The target is the phosphocarrier protein HPr: MLEESVTIINKLGLHARAAGKLVETTSRFSCDVTIEKDGRNVDGKSIMAMMMLAAGKGTDITIKTNGEDEEDAIKAIIALINERFGEDE

The starting antibody Fv, with heavy and light chains each numbered sequentially: VH: QVQLVQSGAEVKKPGASVKVSCKASGYTFESPLVHWVRQAPGQGLEWMGRINVFYGFKKYAPRLQDRVTMTRDTSTSTVYMELSSLRSEDTAVYYCARQIYYFGEGGKDTMYWGQGTTVTVSS VL: DVVMTQSPLSLPVTLGQPASISCKSSQSLHPSNGKYYLNWFQQRPGQSPRRLIYKASNRESGVPDRFSGSGSGTDFTLKISRVEAEDVGVYYCMQTGSSPNTFGQGTRLEIK

The two are predicted to dock like this:
Amino acid sequence: MLEESVTIINKLGLHARAAGKLVETTSRFSCDVTIEKDGRNVDGKSIMAMMMLAAGKGTDITIKTNGEDEEDAIKAIIALINERFGEDE
Amino acid sequence: QVQLVQSGAEVKKPGASVKVSCKASGYTFESPLVHWVRQAPGQGLEWMGRINVFYGFKKYAPRLQDRVTMTRDTSTSTVYMELSSLRSEDTAVYYCARQIYYFGEGGKDTMYWGQGTTVTVSS
Amino acid sequence: DVVMTQSPLSLPVTLGQPASISCKSSQSLHPSNGKYYLNWFQQRPGQSPRRLIYKASNRESGVPDRFSGSGSGTDFTLKISRVEAEDVGVYYCMQTGSSPNTFGQGTRLEIK
Repeated sequence: MLEESVTIINKLGLHARAAGKLVETTSRFSCDVTIEKDGRNVDGKSIMAMMMLAAGKGTDITIKTNGEDEEDAIKAIIALINERFGEDE
Repeated sequence: QVQLVQSGAEVKKPGASVKVSCKASGYTFESPLVHWVRQAPGQGLEWMGRINVFYGFKKYAPRLQDRVTMTRDTSTSTVYMELSSLRSEDTAVYYCARQIYYFGEGGKDTMYWGQGTTVTVSS
Repeated sequence: DVVMTQSPLSLPVTLGQPASISCKSSQSLHPSNGKYYLNWFQQRPGQSPRRLIYKASNRESGVPDRFSGSGSGTDFTLKISRVEAEDVGVYYCMQTGSSPNTFGQGTRLEIK
């Protein structure tokens, strides 16, 4: 299992469009993906669970990947977050 | 229904290479992870490696790492496994297998297998 | 490499009776969340393999509930509560917790 903490840096945070891109990314991997915010763990492959986190700009979240492609998954997820989910701001 | 269709049987001489294709049909592409597994006659299963079709990430079994190459062509939904410097012990049925995740709350994980490709290596 | 050792290698079973197949790993299949990365596969005569169980105890969709998986650490078991004629074939365990993925040597199930 791998864990990495990352800060949400896009202006709108983890809203519907960003959550959709996150789930699209996590869905490309076979491993389990769990997102933790404030001690709450949610399914990283569920768009409803991602939206319910309400993670805004400046929020720290922890990405947890667990399975045979966990290294590839965490790299792709962190890259997506650090490029602001493809948003200009 | 998801189907994995592999290329036909091949007969090769020692020292040659073989390239086996595995084409996915159907409309489920949520998880592009494809495994290759082989089975020598009367023997068990051996994992050869995997490829992520979408990202191109690869992992090979160390025993085969110097001889195996996995590639993909996303435009045709096809993956390839190439094994070089063939030996008689490479005679086997070669399978591709694909994991598919069906989305929604509590998504379902299902694995589909190709029909197998017989590769015979003889002098 | 993690070595997966199955026992028995040959399992003759009377129709309608239970069957149990053991799979032992040479090292612990570390559970990060209580989910062991151990799979069970069935290969019927002349067919491609089919996954029955993933993460040690989860049945794949379409697999009858007479199949169950259990175990932890290094010791895993596949159970068939009542063997049917269609269950004839070879059963493999495979670990995915440590690279490379490795299979057990197989257990041939036959109706006696």

All structures and binding outcomes here are computed predictions, untested by experiment.

What does heavy F54Y do in CDR-H2? Predicted binding is about the same, and the starting design remains the template, the best design so far on which each round builds. Either ring lies against target R28, so the added hydroxyl appears to contribute little.

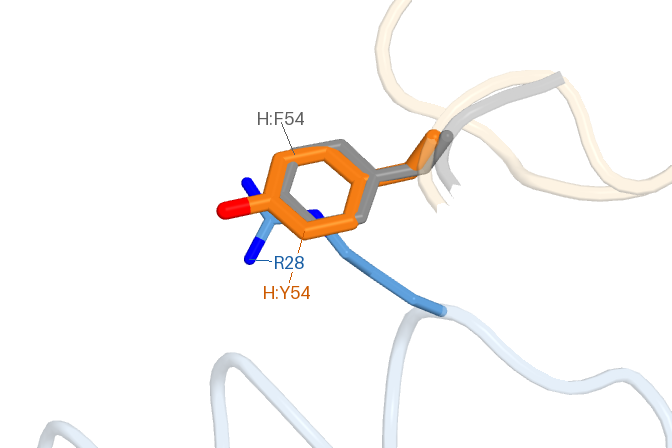
Heavy F54Y beside target R28, with the old side chain in gray, the new one in orange and the target in blue. Each close-up shows one of several predicted models, with close polar atoms joined by dashes; the text follows the consensus of the predictions, so the two can differ.

What if heavy F54Y comes with heavy F57M, in the same loop? The pair is a predicted loss and is dropped. Heavy Y54 still meets target R28, and the methionine takes over the ring's packing against target F29 and D72. Since F54Y alone is neutral, F57M is the likelier cause, perhaps because a flexible chain fits against target F29 less well than a flat ring.

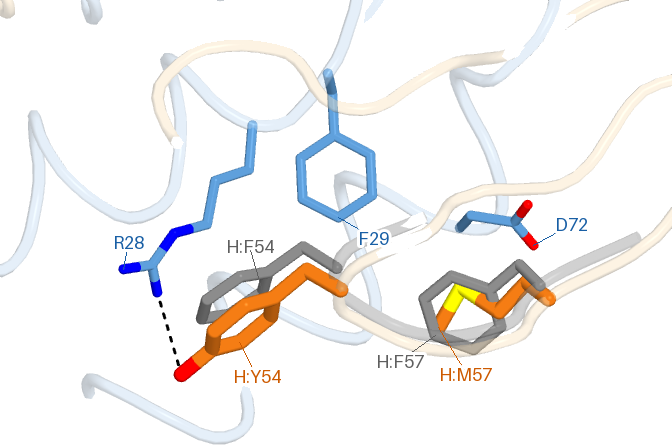
Heavy F57M and F54Y with target R28, F29 and D72.

How do heavy H35N in CDR-H1 and light S32V in CDR-L1 fare? They bring a large predicted loss, so the template stays. Beforehand, heavy H35 only grazes target E68, while light S32 rests on target M1 and N66 and hydrogen-bonds to the latter. Valine has no hydroxyl to offer, but the edited antibody cannot be placed reliably on the target, and neither edit can be singled out.

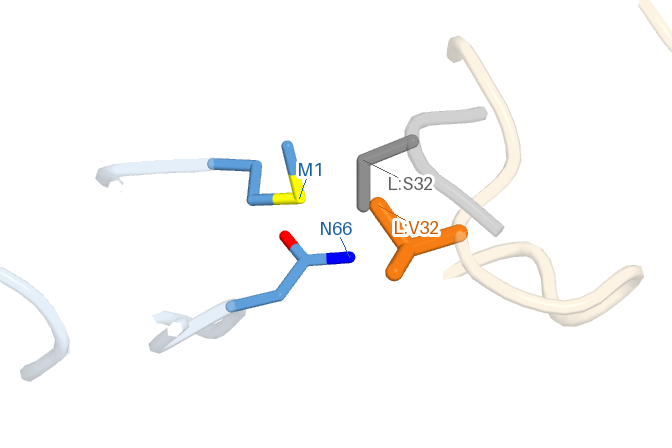
Light S32V with target M1 and N66.

What follows from heavy E30L in CDR-H1 with heavy N52H in CDR-H2? This design is predicted to bind far more weakly and is set aside. In the template, heavy E30 just brushes target S27 and R28, whereas heavy N52 hydrogen-bonds to the backbone of target R28. A bulkier histidine might disrupt that bond, though there is no dependable model of the new complex to show it.

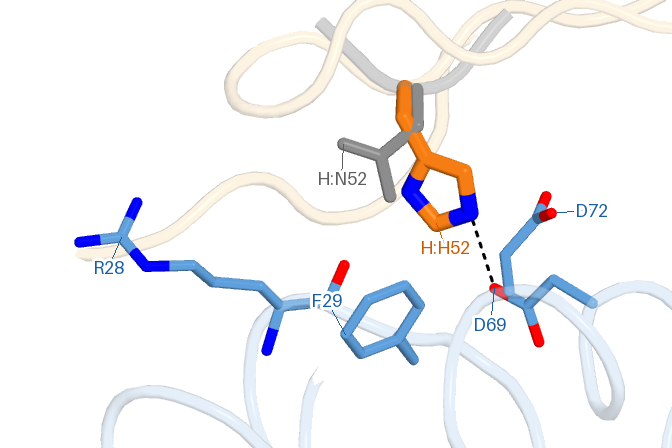
Heavy N52H with target R28, F29, D69 and D72.

What comes of heavy F29Y in CDR-H1 and heavy Y102G in CDR-H3? The result is a predicted gain, and both edits enter the template. Heavy position 29 gives up a backbone hydrogen bond to target R28, and heavy position 102 has no lasting contact before or after. Nearby, heavy F103 gains packing against target E24. Glycine may let the loop settle differently, but the edited residues' own contacts do not explain the gain.

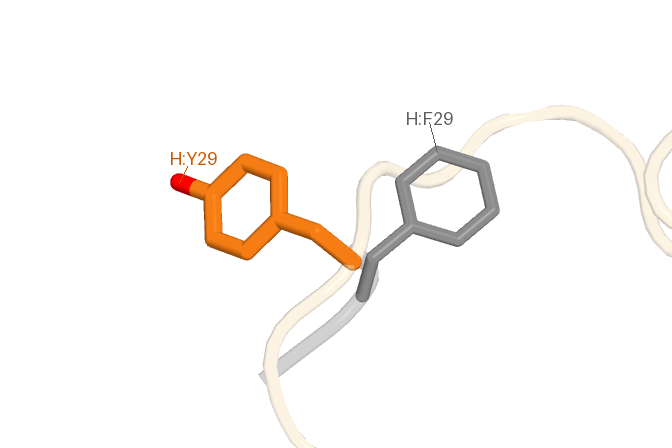
Heavy F29Y, with the old binder laid onto the new pose and no target residue close enough to draw.

What does heavy N52D do on its own? It causes a large predicted loss, and the asparagine stays. The hydrogen bond to the backbone of target R28 disappears, leaving the aspartate in faint contact with target F29. Asparagine's amide can donate a hydrogen bond to a backbone carbonyl and charged aspartate cannot, which probably matters here. New links from heavy E30, K59 and G104 to target R28, E71 and S27, respectively, do not compensate.

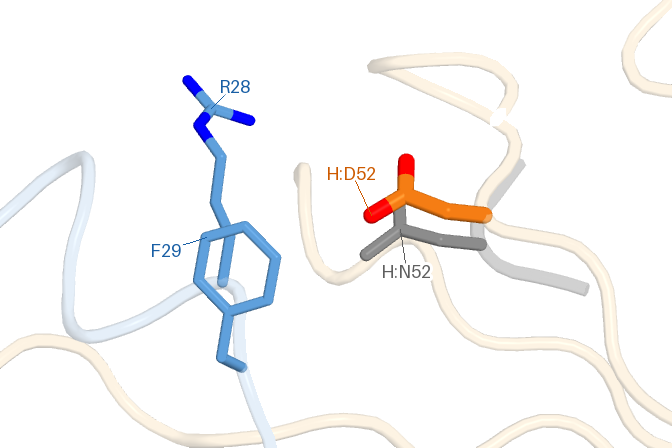
Heavy N52D with target R28 and F29.

How does the template respond to heavy Y55L in CDR-H2 and light T96R in CDR-L3? Predicted binding weakens sharply, and neither edit is kept. Heavy Y55 had covered target R28, F29 and A76, and light T96 had sat against target E68. The variant has no trustworthy pose. Losing the broad ring or crowding in a long arginine could each be responsible, even though arginine complements the glutamate's charge.

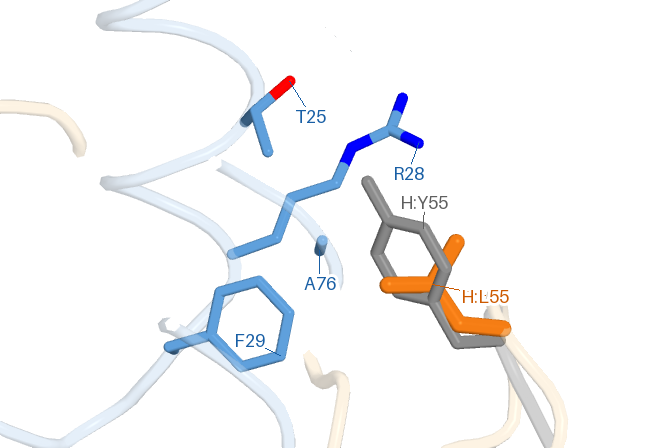
Heavy Y55L with target T25, R28, F29 and A76.

What about heavy Q99L and F103L, both in CDR-H3? They are predicted to weaken binding, leaving the template as it is. Heavy Q99 had skimmed target S30, and heavy F103 had lain against target E24 and S27; neither leucine holds a contact. Heavy Y101 also leaves target S30, and light K35 loses its salt bridge to target D32. These losses seem to outweigh new packing at target D69 and N66.

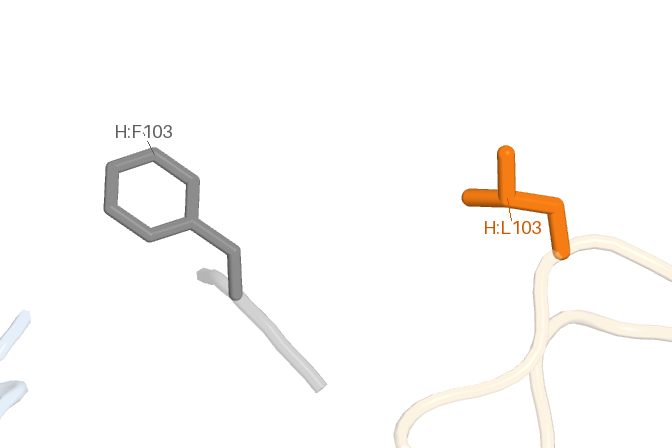
Heavy F103L, with the old binder overlaid on the new pose and no target residue near enough to show.

What happens with heavy L33K in CDR-H1 and heavy R50P in CDR-H2? A large predicted loss rules the pair out. In the template, heavy L33 lightly touches target S30, E68 and D69, while heavy R50 packs against the latter two and hydrogen-bonds to the backbone of target E68. Proline cannot donate that bond and may distort its own strand, but with no reliable placement of the variant, the cause stays uncertain.

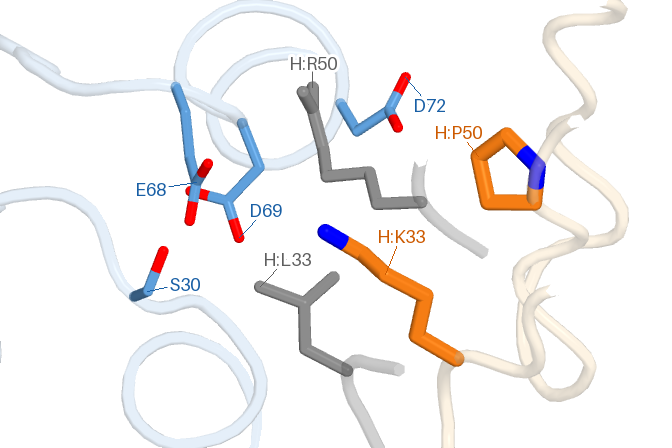
Heavy L33K and R50P with target S30, E68, D69 and D72.

Where do light P31S and N33Q take CDR-L1? The design is predicted to bind more tightly and becomes the template. Light N33 had hydrogen-bonded to target N66; the longer glutamine instead packs against target D32 and bonds to T34 on the same strand. Light position 31 stays marginal. Elsewhere, heavy Y55 gains a hydrogen bond to target R28 and heavy K59 a salt bridge to target E71. At target E68, light T96 trades packing for a backbone-to-backbone bond, while heavy R50 loses its hydrogen bond. Glutamine's reach may help, but so may freeing the loop of proline.

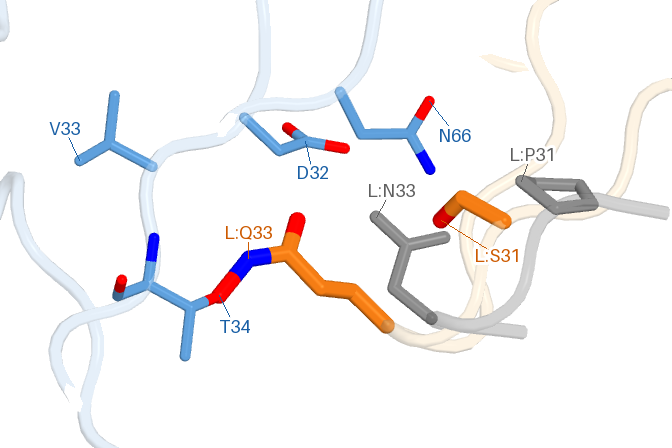
Light N33Q and P31S with target D32, V33, T34 and N66.

What is the effect of light G97M in CDR-L3? It gives a predicted gain and is carried forward. The glycine had scarcely reached target G67 and E68. Methionine lies against target N66, and its backbone bonds to that of target E68. Light S32 and Q33 add backbone bonds to target N66 and D32, while light Y37 lets go of target N66 and heavy R50 loses packing at target E68. A side chain here plausibly fills space that glycine leaves empty.

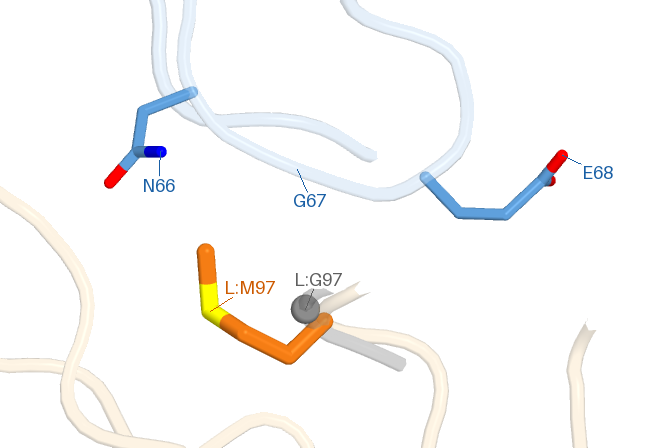
Light G97M with target N66, G67 and E68.

How do heavy Y55F and F103D compare with the template? They come out about level in predicted binding and are not adopted. Heavy F55 preserves the packing against target R28, F29 and A76 and adds T25, suggesting that the ring matters more than the hydroxyl. Heavy D103 loses the contact with target E24, while heavy R50 and F57 gain contacts elsewhere. Opposing effects may cancel.

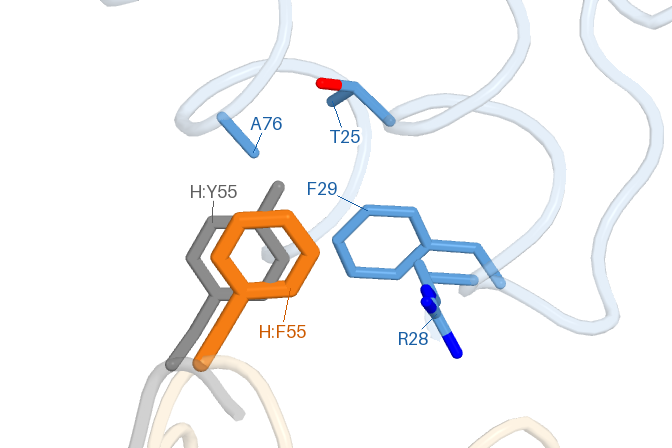
Heavy Y55F with target T25, R28, F29 and A76.

What do heavy Y29E and F57H yield together? They yield a predicted loss, and the template holds. Heavy position 29 loses a glancing contact with target R28, and light N101 comes off target E68. Heavy H57 meets target F29 and D72 just as phenylalanine does. Taken with the methionine round, this suggests a preference for a nonpolar ring, although heavy position 57 is not edited alone in either.

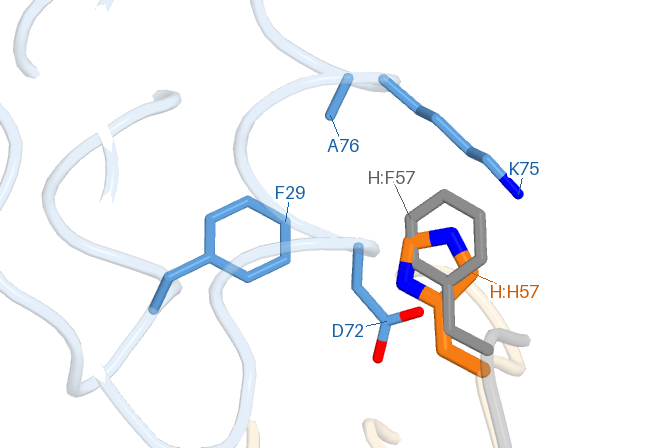
Heavy F57H with target F29, D72, K75 and A76.

What if heavy R50N is paired with light K35H in CDR-L1? Binding is predicted to be much weaker, so both are discarded. In the current template, heavy R50 forms salt bridges with target E68 and D72, and light K35 with target D32. The asparagine manages only a hydrogen bond to target E68, and the histidine hardly reaches target D32. Light S32 and Y37 also lose bonds to target D32 and S30. Despite new contacts at target D72 and N66, removing long, positive side chains from this acidic surface is the likely cost.

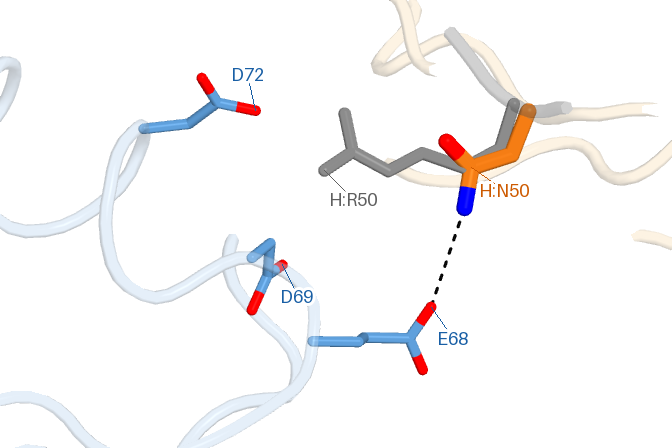
Heavy R50N with target E68, D69 and D72.

How do heavy Y101L in CDR-H3 and light S32I in CDR-L1 turn out? Tighter binding is predicted, and both join the template. Heavy Y101 had packed against target S30, and leucine extends this to R28 and F29. At light position 32, isoleucine gives up serine's hydrogen bonds to target D32, keeps the backbone bond to target N66, and nestles against target M1, D32, K64 and N66. Light Q33 also gains a bond to target D43. Broader packing at either edited site could account for the gain.

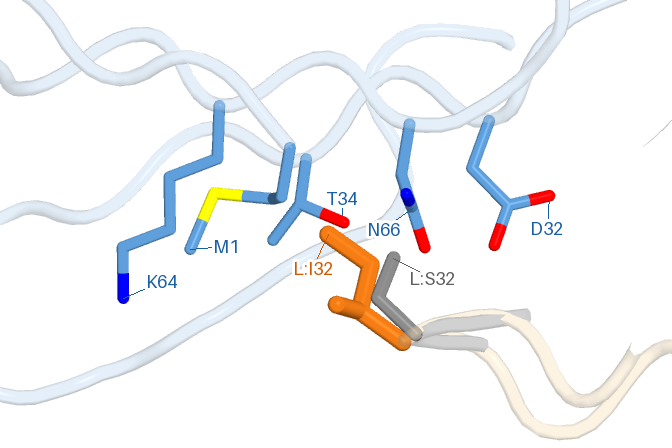
Light S32I with target M1, D32, T34, K64 and N66.

What changes with heavy G102Y and F103Y in CDR-H3? Predicted binding is essentially unchanged, and the template is retained. Heavy position 102 still only brushes target S27, and either ring at heavy position 103 covers target V23 and E24. Heavy E105 loses its contacts with target K45 and S46 but also escapes the like charge of target D43, possibly an even trade.

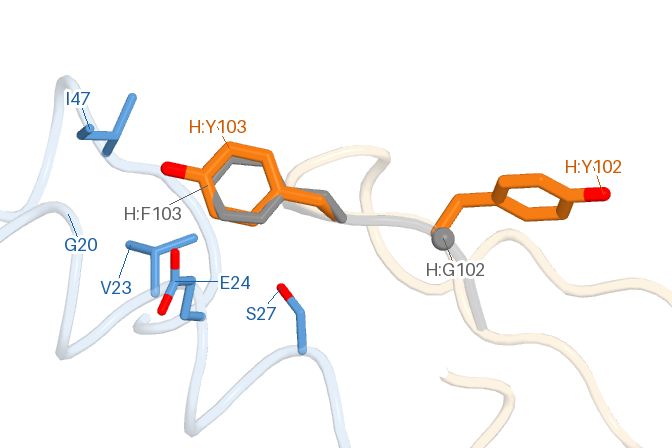
Heavy F103Y and G102Y with target G20, V23, E24, S27 and I47.

The best design carries heavy F29Y, Y101L and Y102G with light P31S, S32I, N33Q and G97M, and is predicted to bind far more tightly than the start. Its sequence is: VH: QVQLVQSGAEVKKPGASVKVSCKASGYTYESPLVHWVRQAPGQGLEWMGRINVFYGFKKYAPRLQDRVTMTRDTSTSTVYMELSSLRSEDTAVYYCARQILGFGEGGKDTMYWGQGTTVTVSS VL: DVVMTQSPLSLPVTLGQPASISCKSSQSLHSIQGKYYLNWFQQRPGQSPRRLIYKASNRESGVPDRFSGSGSGTDFTLKISRVEAEDVGVYYCMQTMSSPNTFGQGTRLEIK

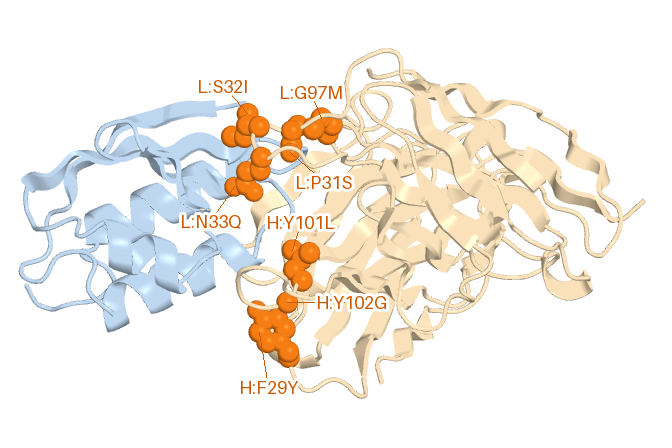
The whole final complex, with the target in pale blue, the binder in pale orange and side chains that differ from the start as orange spheres.

Against HPr, the predictions favor aromatic and nonpolar side chains around target R28 and F29: rings at heavy positions 54, 55 and 57, with leucine at heavy 101. Phenylalanine and tyrosine both appear acceptable at heavy 54 and 55, while phenylalanine fares best at heavy 57. Among these rings, the amide of heavy N52 bonds to the target backbone. Heavy F103 covers target V23 and E24 but seems less essential.

For the acidic residues, the models favor positive partners: heavy R50 for target E68 and D72, heavy K59 for target E71, and light K35 for target D32. Along the target's strands, they favor packing from light I32 and M97 and hydrogen bonds from light Q33 and Y37, while the backbones of light T96 and M97 hold target E68 in the adjoining loop. Of the retained edits, only light G97M shows its predicted benefit in isolation.

The clearest edit to avoid is heavy N52D. Paired edits also argue against removing the positive charges at heavy 50 and light 35, putting methionine or histidine at heavy 57, or combining loss of the heavy 55 ring with arginine at light 96.